The target is a Halobacterial output domain-containing protein from Halobacteria.

Target sequence, possibly a single domain of the protein: MSETVESQFTVRDIVNDDIWLKDLNRGLTVAVEATSPHYTAEIRQKISDLSTGDTITAELESQNQLRTIWVFDDVEVETEGTAHRATV

Starting nanobody, numbered sequentially rather than by an antibody scheme: QVQLVESGGGSVQAGGSLRLSCAASGSVSSINIVGWFRQAPGKEREGVAALNLWLGKTYYANSVKGRFTVSLDNAKNTVYLQMNSLKPEDTALYYCAAILNLDDSDSSDSNRFYWGQGTQVTVSA

The two are predicted to dock like this:
Amino acid sequence: MSETVESQFTVRDIVNDDIWLKDLNRGLTVAVEATSPHYTAEIRQKISDLSTGDTITAELESQNQLRTIWVFDDVEVETEGTAHRATV
Amino acid sequence: QVQLVESGGGSVQAGGSLRLSCAASGSVSSINIVGWFRQAPGKEREGVAALNLWLGKTYYANSVKGRFTVSLDNAKNTVYLQMNSLKPEDTALYYCAAILNLDDSDSSDSNRFYWGQGTQVTVSA
């Protein structure tokens, strides 16, 4: 049975197939899969637009019985990190 | 870095109980999930139970639900696996594993899991 968690997060790191999110409500991090057969094209595009430092609202869904594998059901950037706002 | 040391394995008759310990040291504040896994000879390693600190919840494989319980002693940085109503099929090498919070890990280390050495559990008929 899957479990769903909605929260606000900061994107802490993007490493290969892992997106590391710090949960701003709970204060701990969770790793979320960067690629998955679960993802629609819309979600894939939103994921590809994420950068370290972004603050996001996301809904996560577990993919295994022990809840160690997570994917996005939805993600929206609330505040872009410094890398997005760099000025020439 | 995190070190995990399992203990509490041994031999027991079917229907008996054992309690495994997973003592954590090092960057323990970075741990967000502790899992128990097992591997019997000739079989793939399988997940048994997890304590998810991020969510404050415990999870179990269907094969052990109602028989096994995970608990935490924060003062000792130790996670326990209480195994009751043991069956010969529970015979395996049992491992604990930790998933770490990136804030406390070296960014050059991309491992998601840190593993203990394992402790043997043998259940005789």
């Amino acid at each position: 049975m899957s479990e769903t968690v909605e929260s606000q997060f900061t994107v802490r790191d993007i490493v290969n197939d892992d997106i590391w999110l710090k949960d701003l409500n709970r204060g701990l991090t969770v790793a979320v899969e960067a690629t998955s057969p679960h993802y629609t094209a819309e979600i894939r595009q939103k994921i590809s637009d994420l950068s370290t430092g972004d603050t996001i609202t996301a809904e996560l869904e577990s993919q295994n019985q022990l809840r160690t594998i997570w994917v996005f059901d939805d993600v929206e950037v609330e505040t872009e990190g410094t890398a997005h706002r760099a000025t020439v | 870095q995190v070190q995990l040391v399992e203990s509490g394995g041994g031999s027991v008759q079917a229907g008996g109980s054992l309690r495994l310990s997973c003592a954590a040291s090092g960057s323990v504040s970075s741990i967000n999930i502790v899992g128990w896994f097992r591997q019997a000879p000739g079989k793939e390693r399988e997940g048994v139970a997890a304590l998810n600190l991020w969510l404050g919840k415990t999870y179990y494989a269907n094969s052990v639900k109602g028989r096994f319980t995970v608990s935490l002693d924060n003062a000792k940085n130790t996670v326990y696996l209480q195994m009751n109503s043991l069956k010969p099929e529970d015979t395996a090498l049992y491992y604990c594993a930790a998933i770490l919070n990136l804030d406390d890990s070296d960014s050059s280390d991309s491992n998601r899991f840190y593993w203990g050495q394992g402790t043997q559990v043998t259940v005789s008929a």

All structures and binding effects described here are computed predictions, and none has been measured.

## Position 55

Q: How does Leu55→Phe, in the binder's CDR2 loop, compare with the starting design?

A: It ranks far lower. Leu55 nestles against the target's Val5, Arg26 and Trp70, whereas the phenylalanine candidate has no reliable binding pose. A rigid ring may not fit the space leucine occupies.

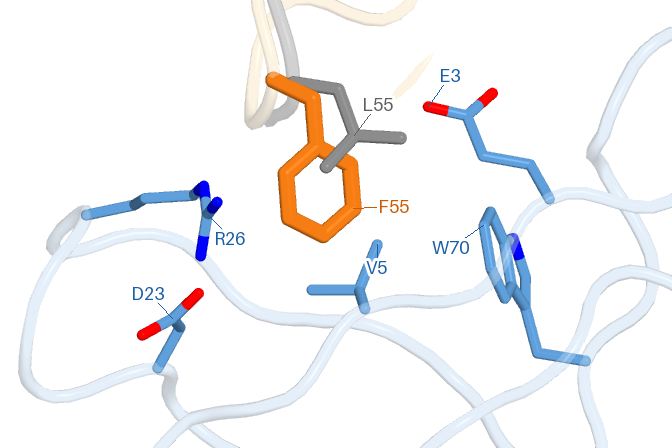
Leu55→Phe overlaid on the parent's pose near target Val5, Arg26 and Trp70, with the old side chain gray, the new one orange and target residues blue. These views use one predicted model apiece and draw its polar contacts as dashes; the text follows the consensus of the predictions, so the two can differ.

## Position 31

Q: What does Ile31→Tyr do in CDR1?

A: It brings a large predicted gain and becomes the parent, the design to beat. Ile31 has no steady target contact, and tyrosine only grazes the target's Leu28. However, binder Asn101 gains packing against Leu28 and a hydrogen bond to the backbone of target Thr29, so the benefit may be indirect.

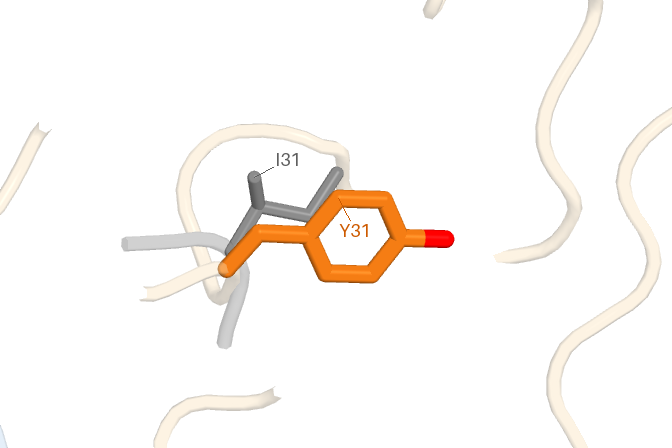
Ile31→Tyr, with no target residue near enough to be drawn.

## Positions 31 and 102

Q: How does Tyr31→Ile/Leu102→Gly, spanning CDR1 and CDR3, fare?

A: The pair ranks far worse. Leu102 rests against target Trp20 and hydrogen-bonds through its backbone to Thr29; glycine loses that bond and scarcely reaches Trp20. The candidate also undoes the helpful Tyr31, so glycine's share of the loss is unknown.

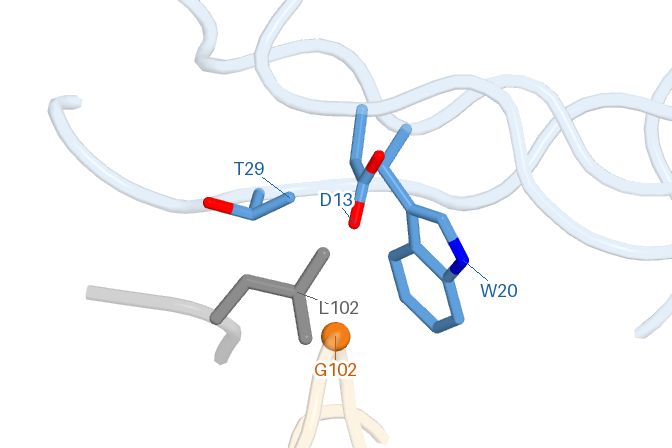
Leu102→Gly beside target Asp13, Trp20 and Thr29.

## Position 32

Q: What follows from Asn32→Asp in CDR1?

A: The predicted loss is large, and no dependable pose emerges. Asn32 hydrogen-bonds to the backbone of target Thr29. Aspartate has a similar shape but is charged and cannot donate a hydrogen bond, which may explain the result.

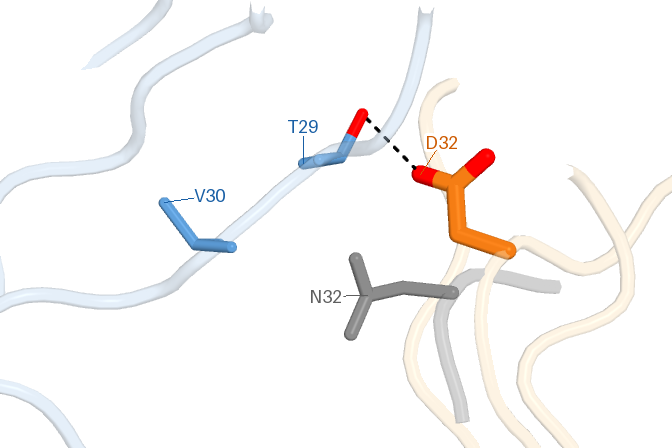
Asn32→Asp beside target Thr29 and Val30.

## Positions 102 and 113

Q: Where does Leu102→Ile/Phe113→Trp, both in CDR3, rank?

A: It ranks higher and is the new parent. Ile102 keeps the contact with target Trp20 and the backbone bond to Thr29, and adds packing against Arg12, Asp13 and Thr29. Trp113 lies against target Thr68, as phenylalanine does. Isoleucine's broader contact is suggestive, but neither substitution is tested alone.

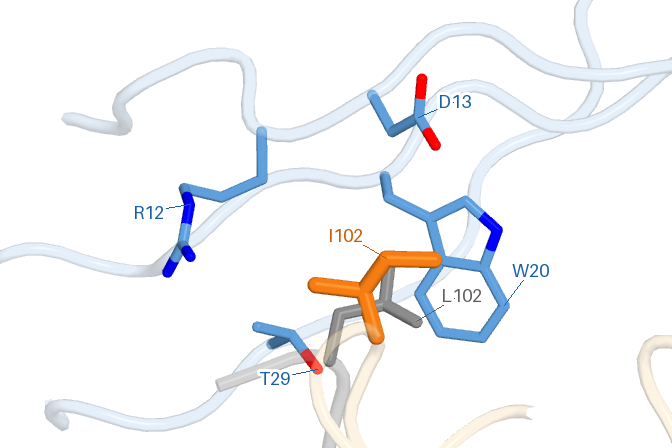
Leu102→Ile among target Arg12, Asp13, Trp20 and Thr29.

## Positions 32 and 54

Q: What happens with Asn32→Leu/Trp54→Val, in CDR1 and CDR2?

A: This candidate ranks far lower, with no trustworthy pose. In the parent, Trp54 sits among the target's Val5, Phe9, Asp23, Arg26, Leu28, Val30, Leu60 and Trp70, and hydrogen-bonds to Asp23. Valine is probably too small for this largely hydrophobic pocket, while leucine's side chain cannot replace Asn32's hydrogen bond. Either could contribute.

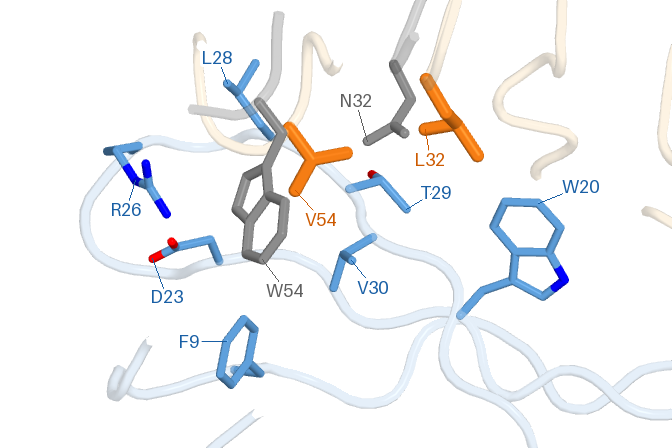
Asn32→Leu/Trp54→Val near target Phe9, Asp23, Leu28, Thr29 and Val30.

## Position 54

Q: And Trp54→Ala by itself?

A: A large predicted loss results. Of tryptophan's target partners, alanine retains only Leu28. Binder Arg112 also loses its salt bridges to target Asp18 and Glu33, suggesting that Trp54 steadies the interface well beyond its own pocket.

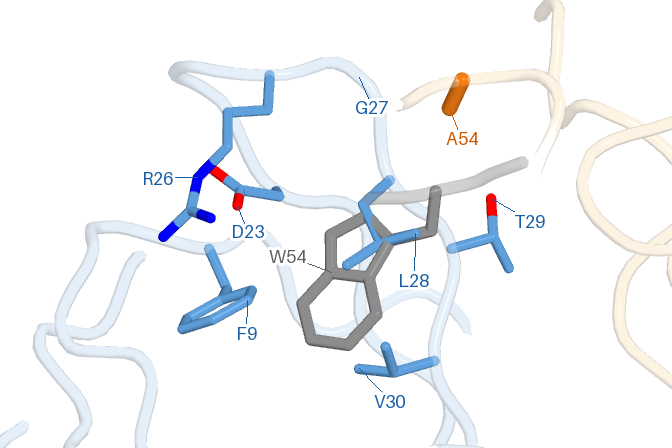
Trp54→Ala near target Phe9, Asp23, Arg26, Leu28 and Val30.

## Position 103

Q: What is the effect of Asp103→Thr in CDR3?

A: The ranking is essentially unchanged, and the parent stays. Neutral threonine gives up the salt bridge to target Arg12 and only brushes it. The binder's neighboring Asp104 forms that bridge instead, which probably compensates.

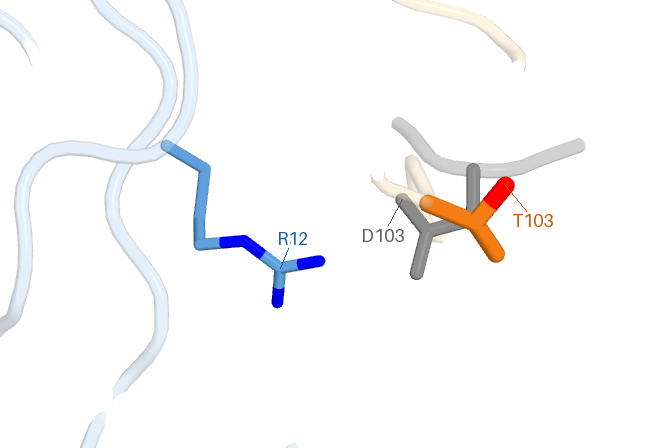
Asp103→Thr beside target Arg12.

## Positions 59 and 102

Q: How does Tyr59→Arg/Ile102→Leu, in CDR2 and CDR3, compare?

A: It ranks much worse and yields no convincing pose. Tyr59 hydrogen-bonds to target Glu3 and packs against Glu3, Leu66 and Arg67. Earlier parents hold their pose with Leu102, so suspicion falls on the new arginine, which Arg67 might repel, though its effect is not isolated.

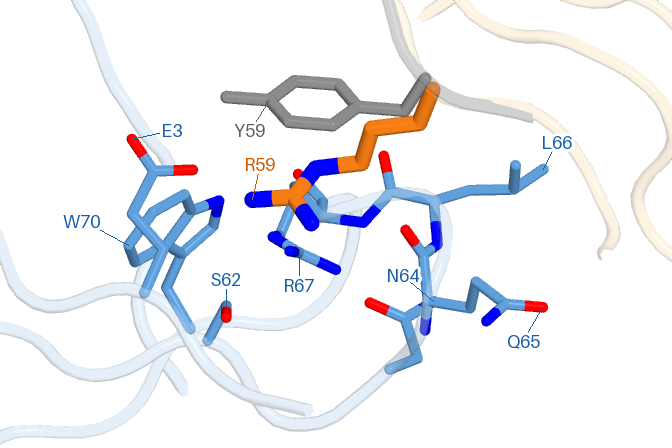
Tyr59→Arg overlaid on the parent's pose near target Glu3, Leu66 and Arg67.

## Positions 32 and 101

Q: What comes of Asn32→Leu/Asn101→Gly, in CDR1 and CDR3?

A: The candidate ranks lower. Leu32 trades a hydrogen bond to the target's Thr29 backbone for packing against Thr29 and Val30. Gly101 loses asparagine's bonds to Thr29 and makes no lasting contact, and binder Trp54 stops packing against target Asp23. The new nonpolar contacts apparently do not make up for these losses.

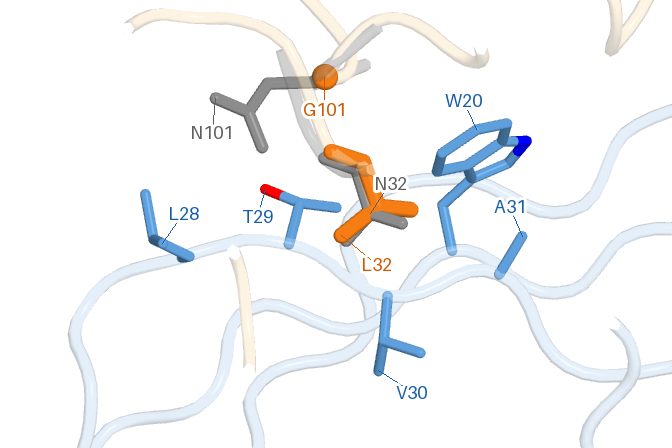
Asn32→Leu/Asn101→Gly near target Leu28, Thr29 and Val30.

## Position 59

Q: How does Tyr59→Leu perform?

A: It ranks far below the parent. Leucine still meets target Leu66 and Arg67 but loses Glu3. Binder Leu55 shifts from target Val5 and Arg26 toward Arg67, and binder Arg112 loses its bridge to Asp18. Tyrosine may therefore help position the wider interface.

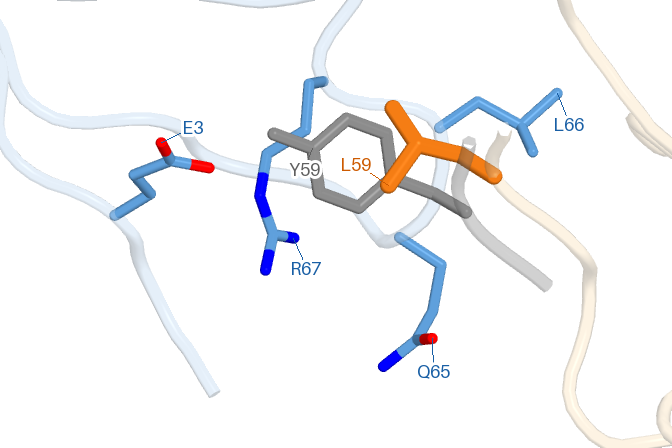
Tyr59→Leu near target Glu3, Leu66 and Arg67.

## Positions 59 and 110

Q: What about Tyr59→Phe/Ser110→Phe, in CDR2 and CDR3?

A: The outcome is a predicted loss. Phe59 keeps target Leu66 and Arg67 but lacks the hydroxyl that bonds to Glu3. Phe110 merely skims target Asn16, to which Ser110 makes a backbone hydrogen bond. Binder Leu55 also leaves target Val5. The cost cannot be assigned to one substitution.

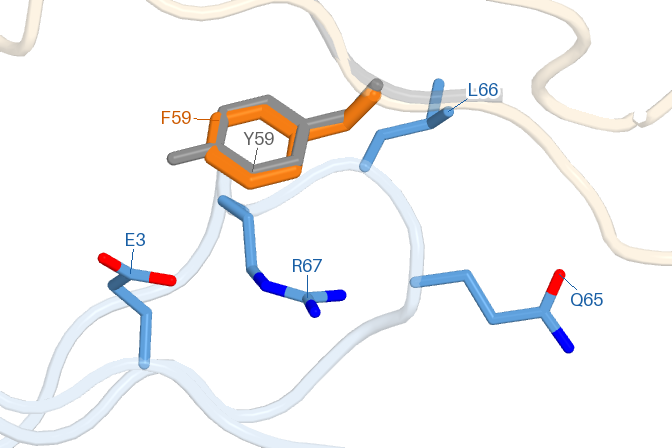
Tyr59→Phe near target Glu3, Leu66 and Arg67.

## Positions 50 and 53

Q: How does Ala50→Phe/Leu53→Val, both in CDR2, turn out?

A: It ranks far worse, and no pose is predicted with confidence. Ala50 sits against target Leu66, while Leu53 makes only glancing contact with target Leu28. Phenylalanine could crowd Leu66, although valine may also disturb the loop.

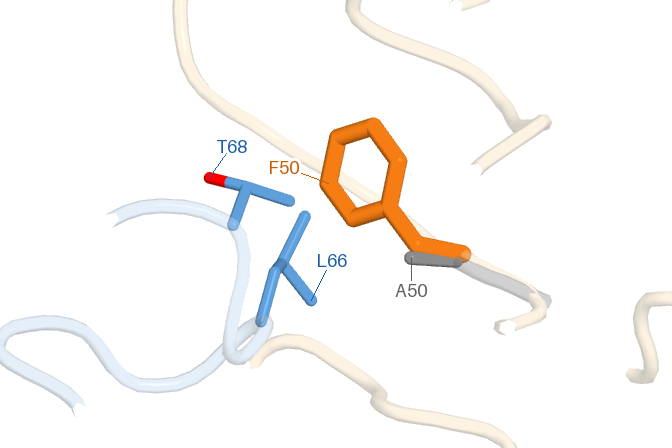
Ala50→Phe overlaid on the parent's pose near target Leu66 and Thr68.

## Position 32

Q: What does Asn32→Arg do?

A: It produces a large predicted loss. Arginine leans on target Val30 and forgoes the bond to Thr29's backbone, while binder Arg112 loses its bridges to target Asp18 and Glu33. Arginine can donate hydrogen bonds, but seems too long to do so here.

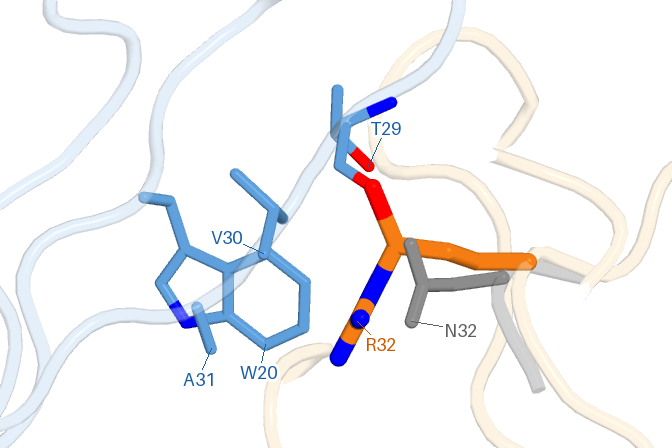
Asn32→Arg near target Trp20, Thr29, Val30 and Ala31.

## Position 59

Q: Where does Tyr59→Ile land?

A: It ranks worse, even though binder Asp103 gains a salt bridge to target Lys22. Like leucine and phenylalanine, isoleucine keeps target Leu66 and Arg67 but loses Glu3, pointing to that contact as important. The contacts do not fully explain why isoleucine costs less than leucine.

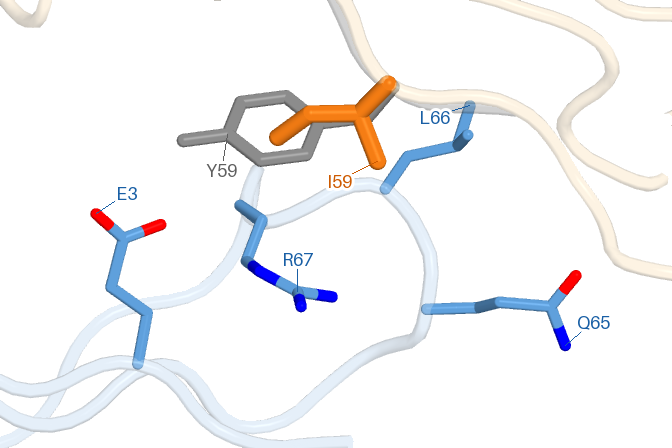
Tyr59→Ile near target Glu3, Leu66 and Arg67.

## Position 32

Q: How does Asn32→Ser compare with the parent?

A: It ranks better and is carried forward. Serine preserves the hydrogen bond to the target's Thr29 backbone, and binder Leu100 gains a backbone bond to Thr29. The smaller polar side chain may let CDR3 settle closer.

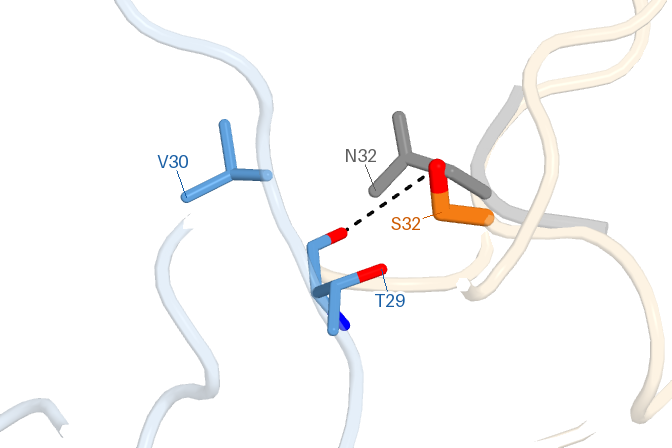
Asn32→Ser beside target Thr29 and Val30.

## The resulting design

The best design carries Ile31→Tyr/Asn32→Ser/Leu102→Ile/Phe113→Trp. It ranks far higher than the start, and its interface is predicted with confidence.

Final sequence: QVQLVESGGGSVQAGGSLRLSCAASGSVSSYSIVGWFRQAPGKEREGVAALNLWLGKTYYANSVKGRFTVSLDNAKNTVYLQMNSLKPEDTALYYCAAILNIDDSDSSDSNRWYWGQGTQVTVSA

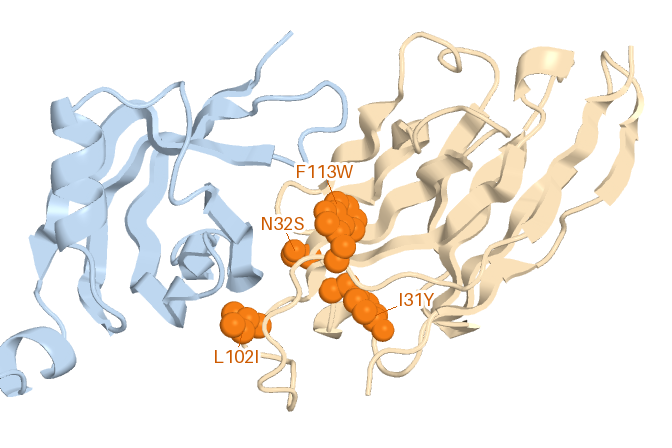
The final complex, with the target pale blue, the binder pale orange and side chains that differ from the start as orange spheres.

## What the target wants

In CDR2, the predictions favor Trp54 filling the target's hydrophobic pocket and bonding to Asp23, with Leu55 alongside. They also favor Tyr59, whose ring meets target Leu66 and Arg67 while its hydroxyl reaches Glu3, the salt-bridge partner of binder Lys57.

Around target Thr29, they favor hydrogen bonds from a small, neutral polar residue at binder position 32, from Asn101, and from the backbones of Leu100 and Ile102. Tyr31 appears to help indirectly. Ile102, against target Trp20, and Trp113, against Thr68, are supported only as a pair.

In the modelled interface, binder Arg112 bridges to target Asp18 and Glu33, and target Arg12 can take an acidic partner from binder position 103 or 104.

The predictions argue against shrinking Trp54, enlarging Leu55 to phenylalanine, replacing Tyr59, or placing a charge at position 32. Leucine at 32, glycine at 101 or 102, and phenylalanine at 50 or 110 also look unfavorable, though each is tested only alongside another substitution.